# Reading the interface of a minibinder against SixA

The target is the phosphohistidine phosphatase SixA from Alteromonadales, and the sequence used may represent one domain of the protein. The binding site is built mostly from loops.

Target sequence: MQIYIMRHGQAEMMAYSDAERNLTDIGREESELMAKYLLKQKVSFDAVLISPYVRAQQTWESVSPFFEGITNIQTLPCLTPSGSARDTVDEIFALQAQGLKSILIVSHLPLVGYIVGELAPAAGVPAFSTSAVGHISLNDEDGFAQLLSLTTVPQIII

Starting design, a helical minibinder of 94 residues: SEELKKIFEEVKEEIKKEMEKEFDKQVEYMRQLPGELDRHEYLLDIFGMRAQKKFEERVSKEVADELFSKFNPVLEEMIKEVMKAIKKELEKEQ

Computed backbone of the complex, before any changes:
Amino acid sequence: MQIYIMRHGQAEMMAYSDAERNLTDIGREESELMAKYLLKQKVSFDAVLISPYVRAQQTWESVSPFFEGITNIQTLPCLTPSGSARDTVDEIFALQAQGLKSILIVSHLPLVGYIVGELAPAAGVPAFSTSAVGHISLNDEDGFAQLLSLTTVPQIII
Amino acid sequence: SEELKKIFEEVKEEIKKEMEKEFDKQVEYMRQLPGELDRHEYLLDIFGMRAQKKFEERVSKEVADELFSKFNPVLEEMIKEVMKAIKKELEKEQ
């Protein structure tokens, strides 16, 4: 199973509530650039799991035009900034048991790092820049997980 | 109101205290982040969410949103101070 963990794009400082902070124009452009890169690498998704926070939803809105035909798109409360890495990993294992081969997760710091640390302890708890994507391979036979890459927008500028 | 002003100041002090308590962990995490904007967004993601939750624990969602909106400039100044301190700490370790 391939797991792609994405931090939301750059967001506005000012908002009526924290959950309602919008992406900046730069945040939308970062997310689009990352989506183009992933598509160029032949990445696909069987499911997408997204934080209920506006900036994560808008990150997916910027990514989604590059990944058509996805019907399993879920908003999960466990993906908020204070969410549960354990609950997220449990959901990942549930999707693995259903035979899903590739998933995208859109969430926040620090949780994206904690999800990596929970799945692949040898990787520690890496920091993500905005719109960065961690790629984890999860072995279907023994459940061994490995962080294969952590790709940032500056690294993919073409 | 006087009660809302008290709640505002209580949340402000709680956030400041948590920033101070977690400073060493933040420095360690920030070593991994490539730029100042990413570091700023990290602190905003954590402490923005915590401030919102602290208001919601004390008042209705509607009032909490109003308090949070007024808290934004205060939170920004607190983040700027922490960013300065983290930058200084990282420079010592070069």

The site includes a basic, polar cluster (Arg7, His8, Arg21 and Arg55), a stretch from Ala11 to Asp18, Pro81 and Ser82, the nonpolar pair Leu109 and Pro110, and a loop from Val125 to Thr130. All structures and outcomes here are computed, with no experiment behind them. Each candidate is made from the best design so far, called the parent, and is compared with it.

## 1. E66N

What happens when Glu66, in the binder's third helix, becomes asparagine?

The candidate ranks about level with the parent, and E66N is not kept. Both side chains only graze target Tyr16, which suggests that the negative charge contributes little in this parent.

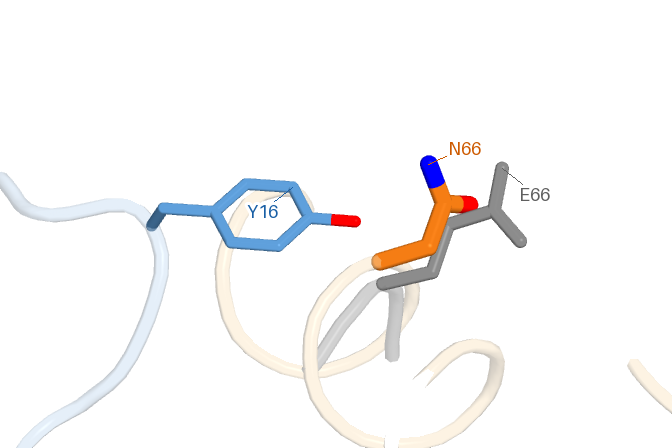
E66N is shown near target Tyr16, with the old side chain in gray, the new one in orange and the target residue in blue. Each close-up shows one of several predicted models, with close polar atoms joined by dashes; the text goes by what most predictions agree on, which may be fewer bonds.

## 2. M49L

How does leucine fare in place of Met49, in the binder's second helix?

M49L is expected to reduce affinity, so methionine stays. In the parent, Met49 rests against target Pro81 and Ser82, while its backbone hydrogen-bonds to target Asp18. The candidate cannot be placed reliably on the target, leaving its contacts unknown. Branched leucine may fit this surface less well than the longer, more flexible methionine.

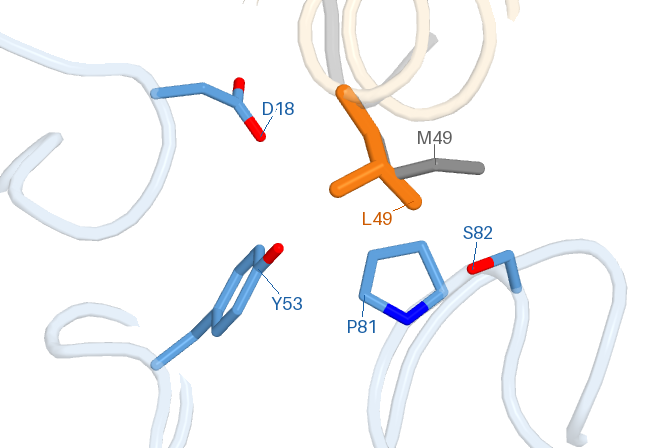
M49L is shown with target Asp18, Tyr53, Pro81 and Ser82.

## 3. F68L

What follows from replacing Phe68 with leucine in the binder's third helix?

F68L ranks far lower and is dropped. The parent's phenylalanine lies against target Ser17 and Asp18, and the prediction finds no dependable binding arrangement with leucine. Both residues are hydrophobic, so the size and flat face of the ring are probably what suit this stretch.

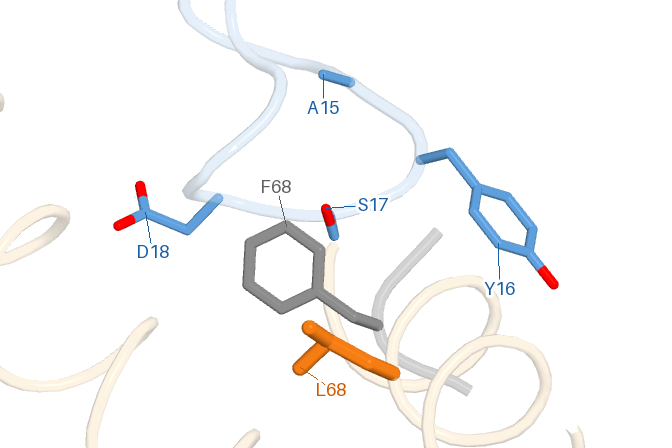
F68L appears beside target Ala15, Tyr16, Ser17 and Asp18.

## 4. K53L and E66L

Where does the binder rank with leucines replacing both Lys53 in helix 2 and Glu66 in helix 3?

It comes out behind in the prediction, and the parent stands. Lys53 hydrogen-bonds to target Ser82, whereas Glu66 only brushes target Tyr16. Leucine's side chain cannot form such a bond, but the candidate's placement is uncertain, and neither mutation can be blamed alone.

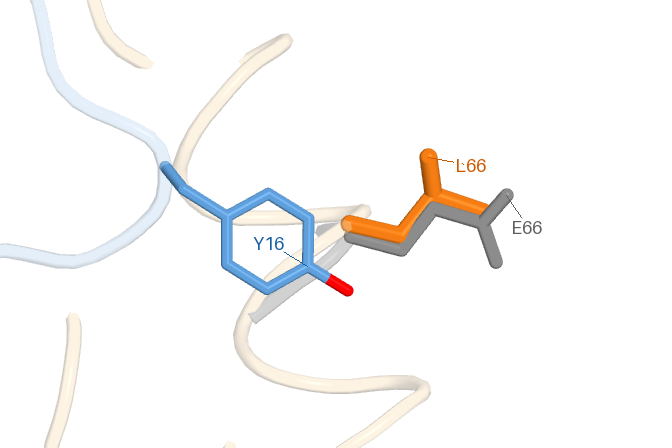
E66L is drawn next to target Tyr16.

## 5. D38Q

What is the effect of turning Asp38, in the binder's second helix, into glutamine?

D38Q is expected to enhance affinity, and this candidate becomes the parent. Like aspartate, glutamine sits against target Ser129 and hydrogen-bonds to the backbone of target Thr130, but it also bonds to the Thr130 side chain. Its longer reach and an amide that can both donate and accept hydrogen bonds plausibly explain the gain. Nearby, binder Glu41 loses its hydrogen bond to the backbone of target Ala11.

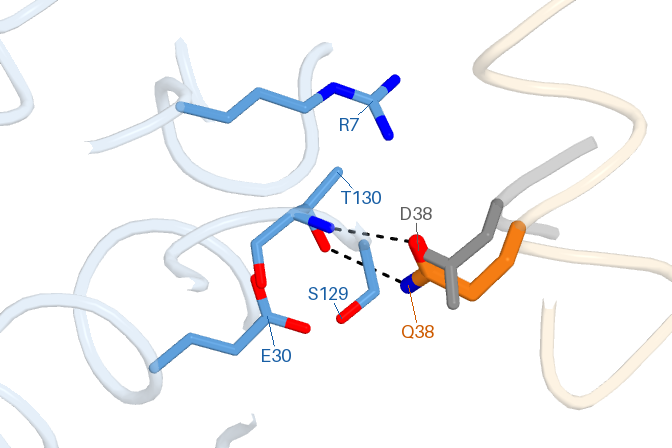
D38Q is shown among target Arg7, Glu30, Ser129 and Thr130.

## 6. K61R

How does the design respond when Lys61, in the binder's third helix, becomes arginine?

The candidate ranks lower, so lysine is retained. Lys61 makes only glancing contact with target Ser17, and arginine finds no consistent partner on the target. The charge is unchanged, and these sparse contacts do not explain the decline.

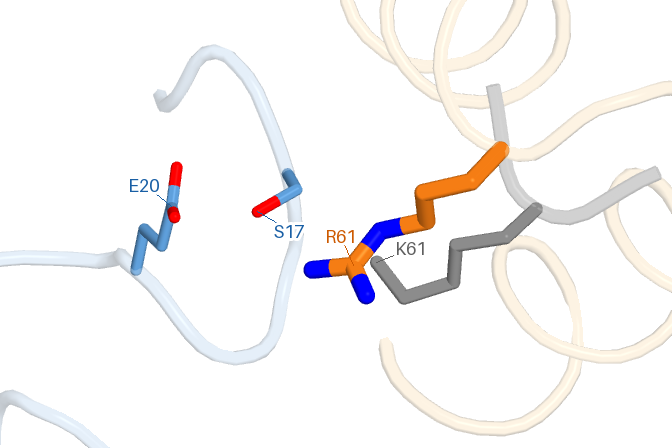
K61R appears with target Ser17 and Glu20.

## 7. S69V

What does valine do in place of Ser69, in the binder's third helix?

S69V falls behind in the prediction and is set aside. Either residue lies against target Tyr16, but the surroundings shift. Binder Gln52 no longer nestles against target Asp18, nor binder Asp65 against target Ser17, although binder Leu33 gains contact with target Leu109. The bulkier, branched valine may nudge the binder out of its fit along the Tyr16 loop.

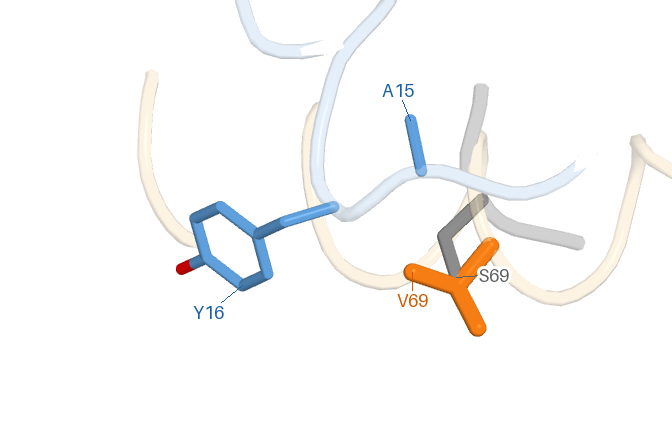
S69V is drawn beside target Ala15 and Tyr16.

## 8. E41S

What comes of shortening Glu41, in the binder's second helix, to serine?

The candidate ranks higher, and E41S is carried forward with D38Q. In this parent, Glu41 only skims target Arg7, Gln10, Ala11, Arg21 and Thr130. Serine instead makes a hydrogen bond to Arg7. A small hydroxyl with a definite partner seems to suit this spot better than a long carboxylate that is poorly engaged.

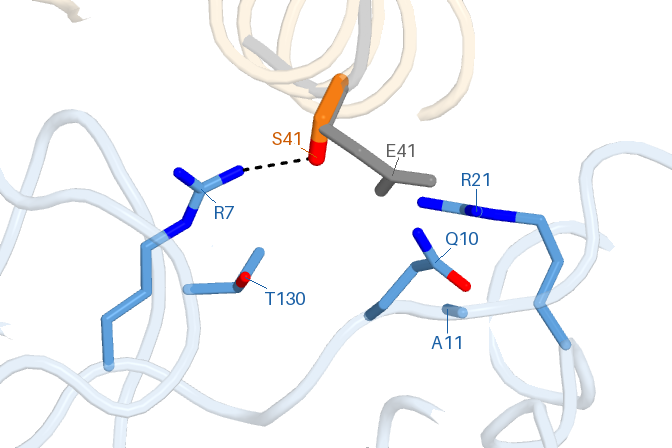
E41S is shown with target Arg7, Gln10, Ala11, Arg21 and Thr130.

## 9. D65L

How does leucine compare with Asp65 in the binder's third helix?

A large drop in affinity is predicted, and D65L is rejected. Aspartate contacts target Tyr16, while leucine contacts both Tyr16 and Ser17, so the contacts alone do not account for the result. A polar or acidic side chain may be preferable here, even when a nonpolar one touches more of the target.

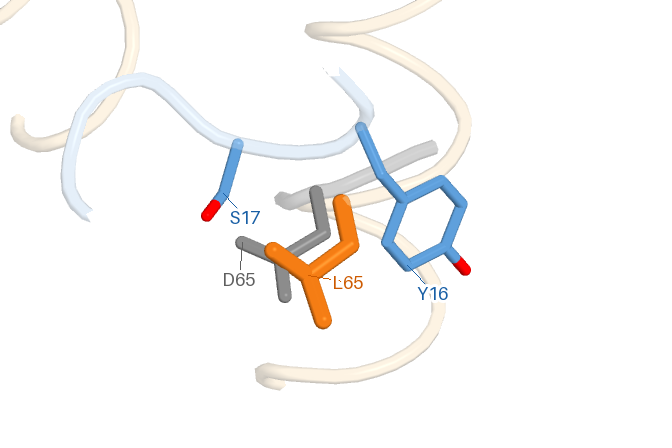
D65L appears alongside target Tyr16 and Ser17.

## 10. Q32W and L33W

What happens when tryptophans replace both Gln32, in the binder's first helix, and Leu33, in the following loop?

The pair comes out far behind in the prediction, and neither mutation is kept. Gln32 lies against target Pro126 and Ala127 and hydrogen-bonds to the Ala127 backbone, while Leu33 also leans on Ala127. No trustworthy complex emerges for the candidate. The large rings may crowd this target loop or cost the backbone bond, but their separate effects are unknown.

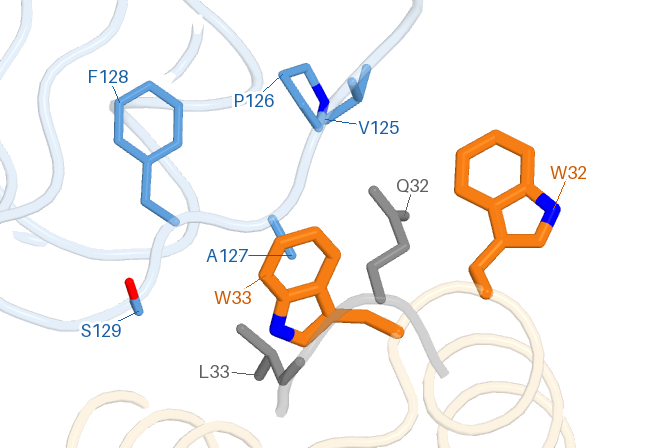
Q32W and L33W are shown with target Val125, Pro126, Ala127, Phe128 and Ser129.

## 11. Q38S and Y42T

How does the binder fare with serine for Gln38 and threonine for Tyr42, both in helix 2?

This candidate ranks far lower, leaving the parent in place. In the parent, Gln38 hydrogen-bonds to target Arg7 and to the side chain and backbone of Thr130, and it touches Ser129. Binder Tyr42 rests on target Leu109. Shorter side chains might fail to reach these partners, though the candidate's position is unresolved and the loss cannot be assigned to either mutation.

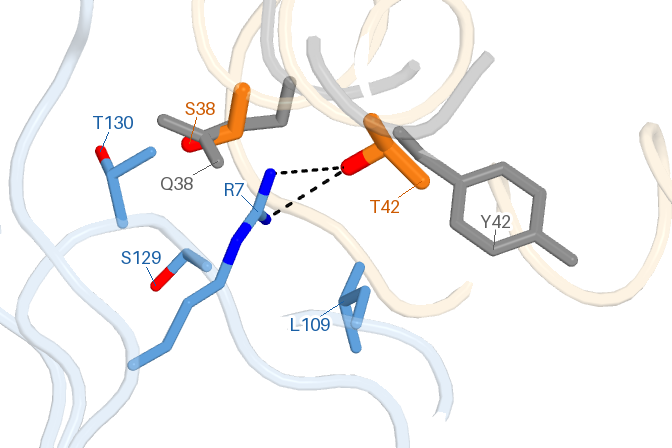
Q38S and Y42T are drawn with target Arg7, Leu109, Ser129 and Thr130.

## 12. D45E and K53M

What results from changing Asp45 to glutamate and Lys53 to methionine in the binder's second helix?

Together they are expected to enhance affinity greatly, and both enter the parent. Asp45 forms salt bridges with target Arg7, Arg21 and Arg55 and a hydrogen bond to His8. Glutamate keeps only the Arg7 and His8 links, but it also presses against target His8 and Leu109 and hydrogen-bonds to the Leu109 backbone. At binder position 53, lysine and methionine alike only graze target Ser82.

Elsewhere, binder Phe68 gains contact with target Ala15, binder Ile79 meets target Met13, and the backbones of binder Ser69 and target Tyr16 form a hydrogen bond. Binder Gln38 loses its bond to target Arg7, while binder His40 and Gln52 lose contact with target Met13 and Ser17, respectively. Glutamate's extra reach may reseat the binder, but neither mutation is tested alone, so the credit belongs to the pair.

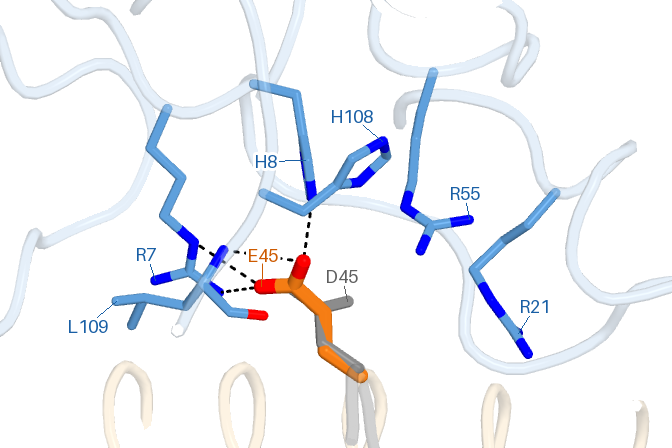
D45E is shown among target Arg7, His8, Arg21, Arg55, His108 and Leu109.

## 13. E66Q

What is the effect of exchanging Glu66, in the binder's third helix, for glutamine?

E66Q ranks lower and is not adopted. Either residue only brushes target Tyr16. However, the backbone bond between binder Ser69 and Tyr16 disappears, as do the contacts of binder Ile79 with target Met13 and binder Gln32 with target Pro126. Binder Gln52 regains target Ser17, and binder Asp65 comes close to the like charge of target Glu20. Since asparagine makes little difference in an earlier parent, these shifts seem a likelier explanation than a general need for charge at position 66.

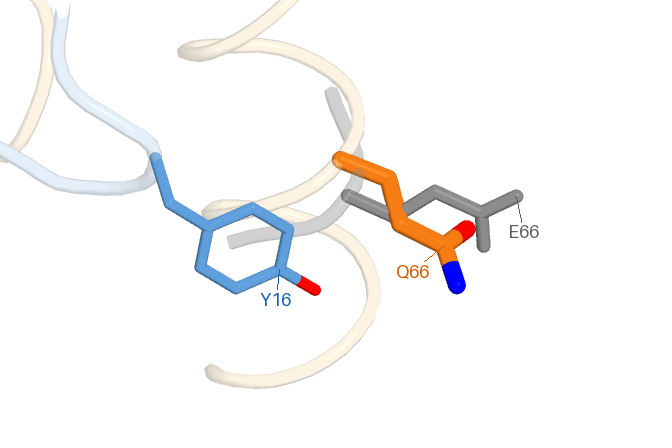
E66Q appears next to target Tyr16.

## 14. Q38T and D65S

Where does a candidate land with threonine for binder Gln38 in helix 2 and serine for binder Asp65 in helix 3?

The prediction puts it far behind, so both mutations are discarded. In the parent, Gln38 touches target Ser129 and hydrogen-bonds to Thr130, while Asp65 lies against target Tyr16 and Ser17. The candidate has no reliably modelled position. Shortening these side chains could weaken separate parts of the interface, but either mutation might dominate.

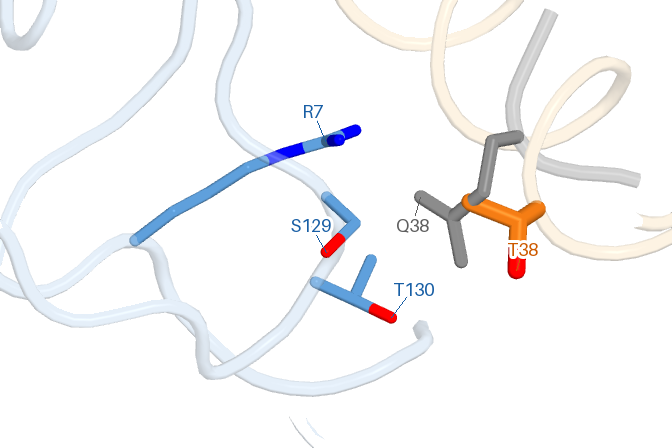
Q38T is drawn with target Arg7, Ser129 and Thr130.

## 15. L75D

What happens when Leu75, in the binder's third helix, becomes aspartate?

L75D is expected to reduce affinity sharply, and leucine stays. Leu75 has only marginal contact with target Met13 and Arg21, which hardly explains so large an effect, and the candidate cannot be placed with confidence. Aspartate is a poor helix former and is costly to bury, so it may disturb the binder's own structure.

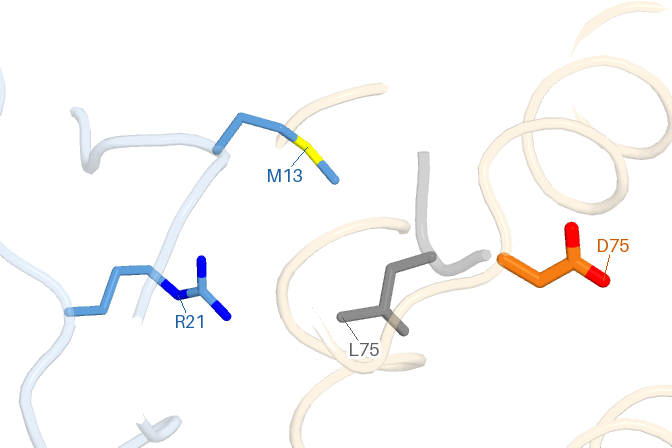
L75D is laid onto the parent's pose, near target Met13 and Arg21.

## The resulting design

The best design overall is candidate 12, which carries D38Q, E41S, D45E and K53M. It ranks far higher than the starting design, and its interface is predicted with confidence.

Final sequence: SEELKKIFEEVKEEIKKEMEKEFDKQVEYMRQLPGELQRHSYLLEIFGMRAQMKFEERVSKEVADELFSKFNPVLEEMIKEVMKAIKKELEKEQ

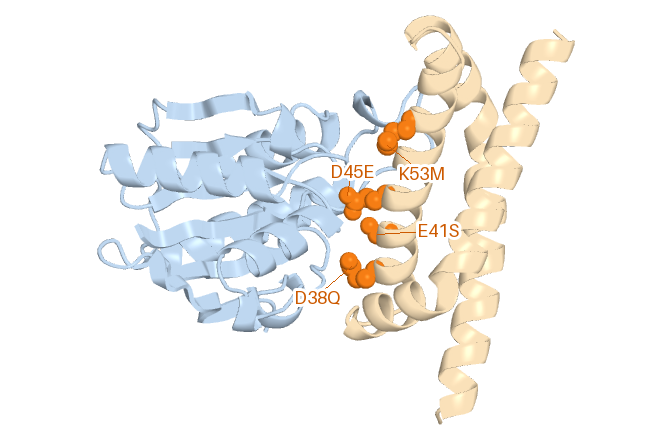
The whole final complex shows the target in pale blue and the binder in pale orange, with side chains that differ from the start as orange spheres.

## What SixA wants from a binder

In the binder's second helix, the predictions favor polar side chains of the right reach: glutamine at 38 for target Thr130, a small serine at 41 for target Arg7, and glutamate at 45 for target Arg7, His8 and Leu109. The support for Glu45 comes only in combination with Met53.

Around these, the favored design sets binder Tyr29, Tyr42 and Ile46 against the target's nonpolar Leu109 and Pro110 patch, and binder Gln32 and Leu33 against target Ala127. Flexible methionine at 49 suits target Pro81 and Ser82. Along the target stretch from Met13 to Asp18, the predictions favor a third helix with aspartate at 65, an aromatic ring at 68, a small serine at 69 and hydrophobic leucine at 75, with binder Asn72, Glu76 and Ile79 adding further contact.

The predictions argue against leucine at binder positions 49, 65 or 68, valine at 69 and aspartate at 75. They also disfavor paired tryptophans at 32 and 33, paired leucines at 53 and 66, and shortening residue 38 together with 42 or 65. Even conservative mutations at the rim, such as K61R and E66Q, can lower predicted affinity.